Design review of an antibody Fv against a YwpF-like family protein

This site on a YwpF-like family protein from Bacillaceae mixes charged and nonpolar side chains along a helix and its neighbouring strands and loops. A binder has to cover the nonpolar surface while leaving each charge a partner or access to water. All structures and binding outcomes here come from prediction, not measurement.

Target: MKTFKLVALQFADKHDKPQPVTLLDGLIINKEDGENHWVLEALLDKEYEVMFQRLMMNKETFKVYATISKKSNDPATLSAVVTHITTIGNRISVLMDGLLTERRTNMSEIVLADLIEKGLSGPQLLTQFRLHLQDKKTTRPSAQ

Starting Fv, numbered sequentially along each chain: VH: DVQLKQSGPGLVQPSQSLSITCTVSGFSLTDYVVHWVRQSPGKGLEWLGVILRSGAEFYNAAFISRLTISKDNSKSQVFFKMNSLQANDTGIYYCGRQNDHHAMDYWGQGTSVTVSS VL: DIQMTQTTSSLSASLGDRVTISCRASQDISNKLNWYQQKPDGTVKLLIYYASNLQSGVPSRFSGSGSGTDYSLTISNLEQEDIATYFCQQFRALPFTFGGGTKLEIK

A model of the two together, with the target as the first chain:
Amino acid sequence: MKTFKLVALQFADKHDKPQPVTLLDGLIINKEDGENHWVLEALLDKEYEVMFQRLMMNKETFKVYATISKKSNDPATLSAVVTHITTIGNRISVLMDGLLTERRTNMSEIVLADLIEKGLSGPQLLTQFRLHLQDKKTTRPSAQ
Amino acid sequence: DVQLKQSGPGLVQPSQSLSITCTVSGFSLTDYVVHWVRQSPGKGLEWLGVILRSGAEFYNAAFISRLTISKDNSKSQVFFKMNSLQANDTGIYYCGRQNDHHAMDYWGQGTSVTVSS
Amino acid sequence: DIQMTQTTSSLSASLGDRVTISCRASQDISNKLNWYQQKPDGTVKLLIYYASNLQSGVPSRFSGSGSGTDYSLTISNLEQEDIATYFCQQFRALPFTFGGGTKLEIK
């Protein structure tokens, strides 16, 4: 088994819309079983608890985009299922089994597809897509 | 003095859209989660969706195709928009603040919505 | 989805009475249950959170109990202002779901 730092996480459900996840801390473990099985542990604000409880109780598979080791890395895509949730004060630890489906995910293509599905075209599409590109490269917002 | 004030009654004809603004005071939307719930004669109280402090949005599966929740933290406003209303969408719509135990500890006054037949 | 059932839709009691309102979940909700009061004018307030904790500002004559799938709200020494409809709500998982409500009237 090989352990890495999980530095960012995004969640997509049945409509593949990326949802922001404020990751407080995280680990991702390659089982090295030749089957692309991974384990993820995410420390999150308690505000996420009831959504992850739904996923665990339903044994629902869902798509996650996991940024590993460095925030500048392209995220991996995994198919995940929640296996355990532990409440720690105002935080939760979410344990997930993951199947790696894509090692380097082009998040810009996903955002573009979502904007097109929402009906944006022309200047509106370019404006929203450019906002995404700025957001993707920034780890700290300007003081302006 | 925590308050959630909703926009006035919705005038909606079938197939049209409903928009409600929930304006909050006495707390910040960066500190609190906001839920939307409706009450109808046929279904009682139904949870519709939530917007988290982070801006993440989660919806009741029955409404996800036609409901959008958003917010503007700087204006202290949460926005509710539901498309394609039908007669069975008639009811009272509430916004509510969540406490640390996933309970709505303060509710808006409600917005009465009538969808004509 | 977790179904919440309040089998009593309406009940009538006298001032000073002790009243118990029942709520049953379709599966274990591990005490993740809230009680709300809706007045006739439509205003809603939280009474009890996490099955048994009294919300600040709520009179101590309200109490909650139960575990697993079976929960109760008790109102001791009924007062005129307690005319309302009472709803249970589970928060074990999304979607949040509510009981059908119990309308309390005072003779």

At the start, the second VH loop meets target E47, Y48 and M51, with VH R53 forming salt bridges to target D45 and E47. The third loops of both chains converge on target V50, and VL K32 pairs with target E49. Each mutant is compared with the baseline, the best design so far.

The first mutant combines VH E57Y with VL F96Y. The glutamate pairs with target K17 and makes a backbone hydrogen bond to Q19, while the phenylalanine rests on target V50. This binder is predicted to be comparable to the baseline, which stands. VH Y57 trades the salt bridge for a hydrogen bond to target D13 and packing on Q19, perhaps an even exchange. VL Y96 stays on target V50.

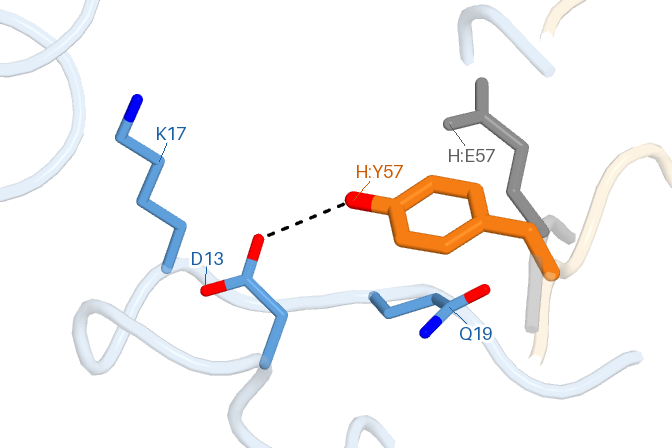
VH E57Y beside target D13, K17 and Q19, with the old side chain gray, the new one orange and target residues blue. The close-ups each come from a single predicted structure, whose polar contacts are dashed; the description keeps to bonds found in a majority of the models.

VL L94Y replaces a leucine that lies against target V50 and M51 and bonds to V50 backbone to backbone. Incorporating it is predicted to boost affinity, and it enters the baseline. The tyrosine keeps both packing partners without the backbone bond, and VH D100 gains a backbone hydrogen bond to target K46. A flat ring may cover this stretch of helix better than a branched chain.

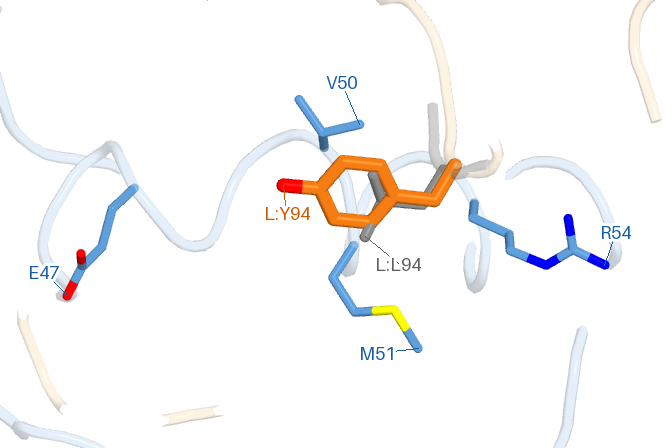
VL L94Y with target E47, V50, M51 and R54.

Next comes VH F58M/D100N with VL K32R. The original residues respectively touch target F11 and M51, bond to K46, and pair with E49. These replacements are expected to weaken the complex and are dropped. Both polar contacts survive, but VH M58 does not reach target F11. Losing the ring is a plausible cause, though it is not tested alone.

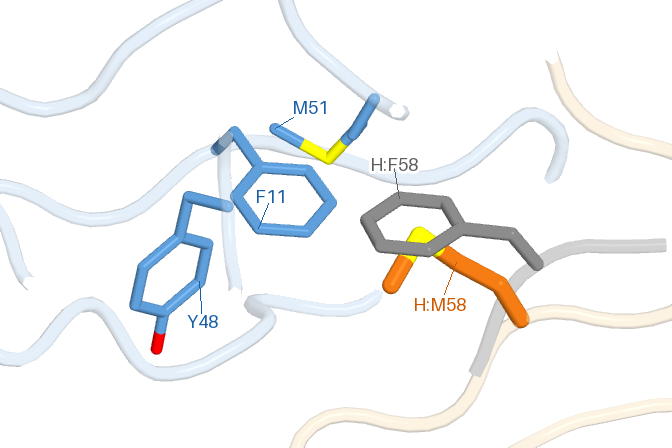
VH F58M with target F11, Y48 and M51.

VH L52A/S54G with VL Y94H changes a leucine against target E47 and Y48, a serine bonded to Y48, and the tyrosine on V50 and M51. This binder is modelled as far weaker than the baseline and is set aside. The shortened VH residues only graze the target, whereas VL H94 keeps its packing and adds target R54. That points tentatively to the VH replacements.

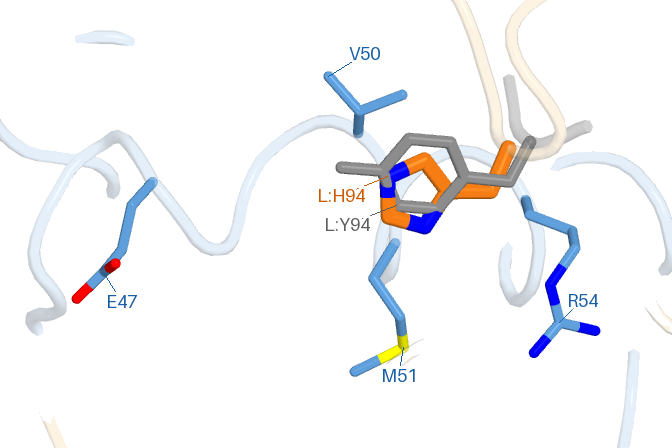
VL Y94H with target E47, V50, M51 and R54.

VH H102N replaces a histidine that contacts target K46 and V50 and hydrogen-bonds to E49. Incorporating it leaves predicted affinity about the same, so the baseline holds. The asparagine only brushes target V50, while VH I64 gains a backbone hydrogen bond to target K14. The histidine's contacts may be worth little, or the new bond may offset them.

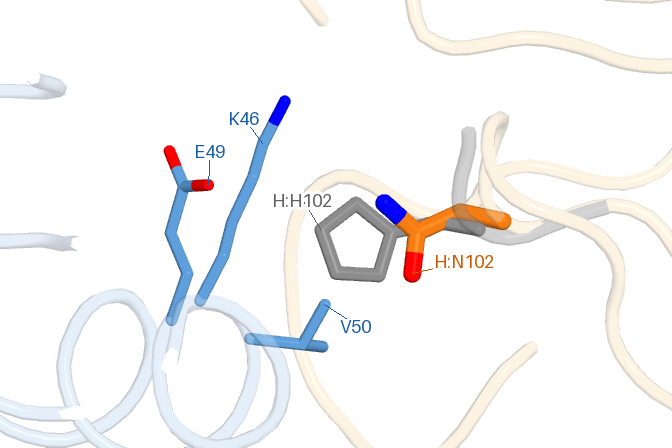
VH H102N with target K46, E49 and V50.

VH L52K with VL F96M alters the leucine on target E47 and Y48 and the ring on V50. The pair is expected to weaken the complex greatly and is discarded. No reliable bound arrangement emerges, so contacts cannot explain the result. Burying a lysine's charge could be costly even near a glutamate, but the VL replacement may also matter.

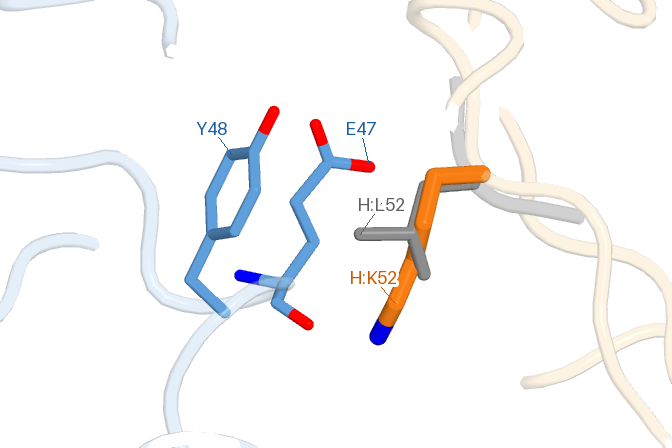
VH L52K laid onto the earlier design's pose, with target E47 and Y48.

VH S54K replaces the serine that hydrogen-bonds to target Y48. This binder is predicted to be weaker than the baseline, so serine stays. The lysine makes only glancing contact with target T22 and E47, and VH D100 loses its bond to target K46. A long, charged side chain probably fits poorly here.

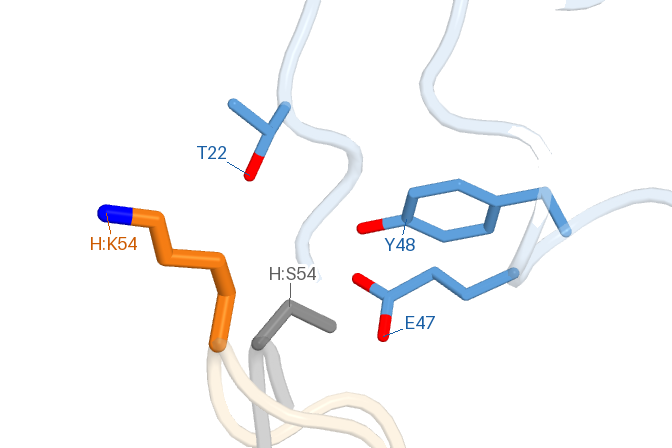
VH S54K with target T22, E47 and Y48.

VH A56L enlarges an alanine that scarcely reaches target Q19 and Y48. Incorporating it has little effect on computed affinity, and the baseline is unchanged. The leucine settles against target Y48 and M51, while VH F58 leaves target F11 and picks up R54. The gains and losses may cancel.

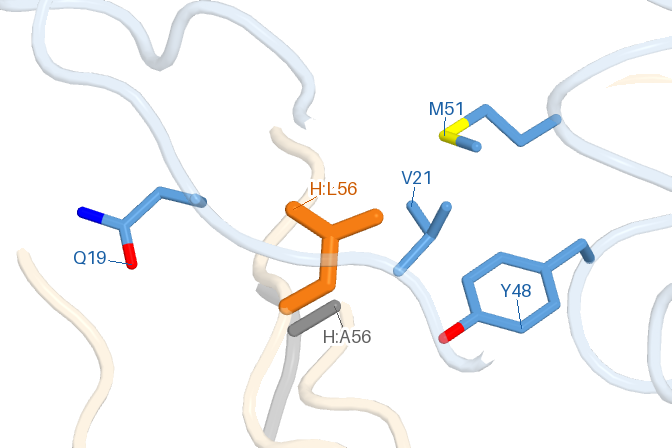
VH A56L with target Q19, V21, Y48 and M51.

VH L52F/H102N with VL F91N changes the leucine on target E47 and Y48, the histidine on K46, E49 and V50, and a phenylalanine at the edge of V50. The set is expected to strengthen the complex, and all three replacements carry forward. VH F52 adds target M51 to the leucine's partners, VH N102 rests on target V50, and VL N91 remains peripheral. VH A56 takes over target F11 from VH F58. Broader nonpolar coverage by VH F52 is a reasonable explanation, but no mutant isolates it.

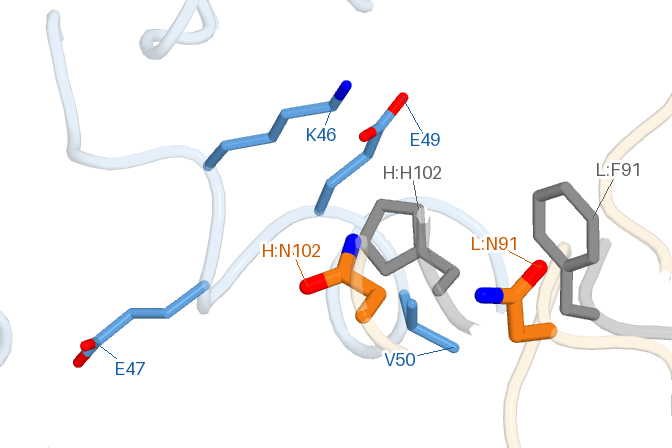
VH H102N and VL F91N with target K46, E47, E49 and V50.

VH F52V/N102T replaces the ring spanning target E47, Y48 and M51 and the asparagine on V50. Incorporating both is predicted to reduce affinity sharply, and neither is kept. The valine reaches only target E47, and the threonine hardly meets V50. The loss fits a need for nonpolar bulk at VH 52, although the threonine may contribute.

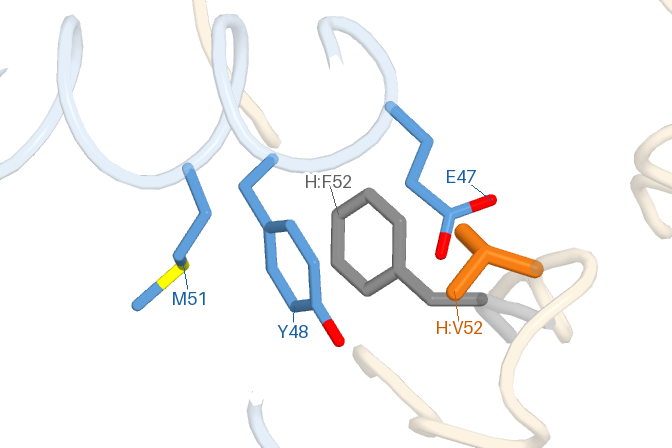
VH F52V with target E47, Y48 and M51.

In VH E57D/F58Y/N102L, the outgoing residues respectively make a backbone hydrogen bond to target Q19, lie on M51 and R54, and touch V50. This binder is modelled as comparable to the baseline and is not adopted. The aspartate adds a hydrogen bond to target Q19, the tyrosine keeps the same partners, and the leucine spreads over K46, E49 and V50. The contacts do not explain why no gain follows.

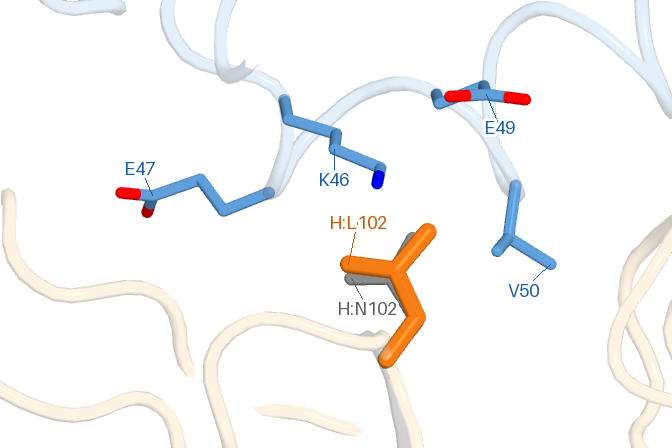
VH N102L with target K46, E47, E49 and V50.

VH V33R/S54L/E57T changes a valine against target E47, a serine now bonded to the P20 backbone, and the glutamate bonded to Q19. The set is expected to weaken the complex severely and is dropped. The Fv cannot be placed with confidence, leaving no contacts to interpret. Crowding by the larger side chains at VH 33 and 54 is one possibility.

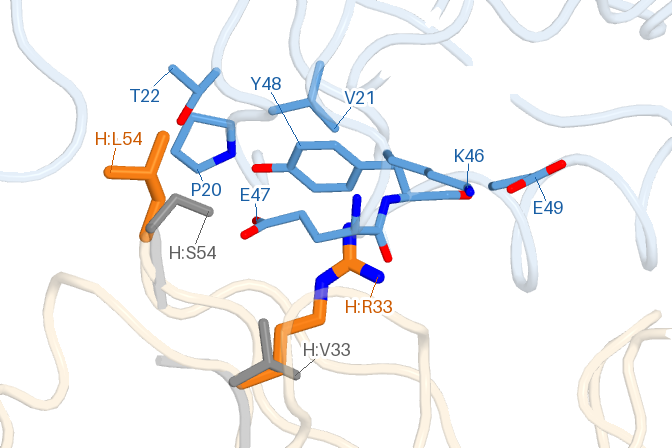
VH V33R/S54L laid onto the earlier design's pose, with target P20 to T22 and K46 to E49.

VL Y94H, now alone, replaces a tyrosine that covers target V50 and M51 and makes backbone hydrogen bonds to V50 and R54. Incorporating it is not predicted to alter affinity appreciably, so tyrosine stays. The histidine preserves these contacts and also leans on target R54. Either ring seems to serve, which supports attributing the earlier loss to VH L52A/S54G, though the baseline has since changed.

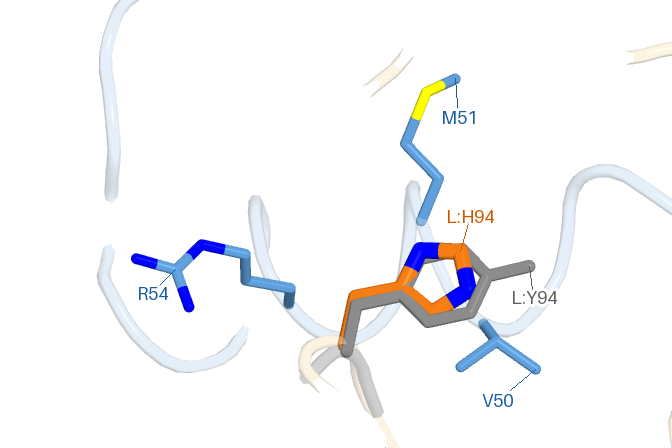
VL Y94H with target V50, M51 and R54.

VH S54A/A56L replaces the serine bonded to the target P20 backbone and the alanine on F11 and Q19. The pair is expected to strengthen the complex and joins the baseline. VH A54 only skims the target, VH L56 spans target F11, Q19 and M51, and VH Y59 meets target K14. Added packing may outweigh the lost hydrogen bonds to target P20 and Q19. Since VH A56L alone was neutral on an earlier baseline, the gain could come from the alanine, the pairing or the changed surroundings.

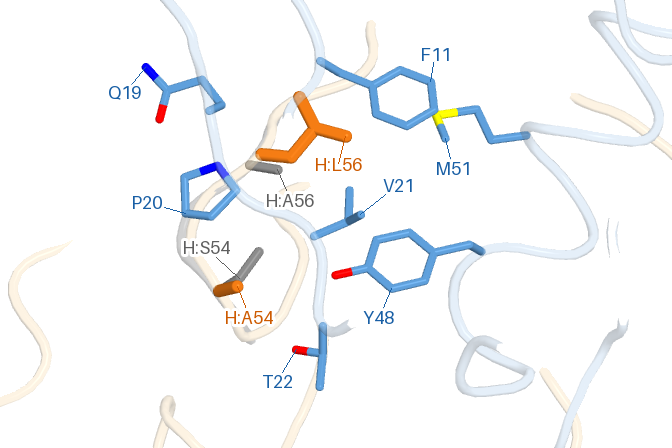
VH S54A/A56L with target F11, Q19, P20, T22, Y48 and M51.

The best design overall carries VH L52F/S54A/A56L/H102N and VL F91N/L94Y. It is predicted to bind far better than the starting Fv, with a confidently modelled interface.

Final Fv: VH: DVQLKQSGPGLVQPSQSLSITCTVSGFSLTDYVVHWVRQSPGKGLEWLGVIFRAGLEFYNAAFISRLTISKDNSKSQVFFKMNSLQANDTGIYYCGRQNDHNAMDYWGQGTSVTVSS VL: DIQMTQTTSSLSASLGDRVTISCRASQDISNKLNWYQQKPDGTVKLLIYYASNLQSGVPSRFSGSGSGTDYSLTISNLEQEDIATYFCQQNRAYPFTFGGGTKLEIK

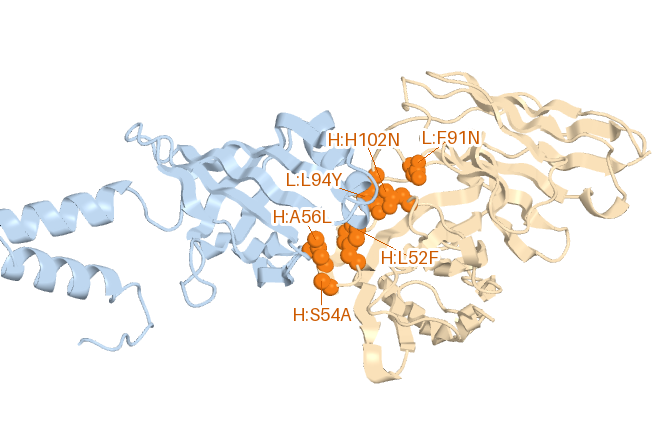
The whole final complex, with the target pale blue, the binder pale orange and side chains that differ from the start as orange spheres.

For this target, the predictions favor rings and nonpolar side chains over Y48, V50, M51 and the nearby F11. The clearest evidence is for a ring at VL 94, where tyrosine beats leucine and histidine does about as well as tyrosine. Combined replacements also support phenylalanine at VH 52, an aromatic at VH 58, and alanine at VH 54 beside leucine at VH 56. The best model retains VL F96 on target V50, VH R53 against target D45 and E47, and VL K32 against target E49, though none is tested alone.

VH 57 and 102 appear tolerant, and extra contacts there bring no evident benefit. The predictions argue against lysine at VH 54. Less directly, they disfavor small or charged residues at VH 52 and added bulk at VH 33 and 54 together.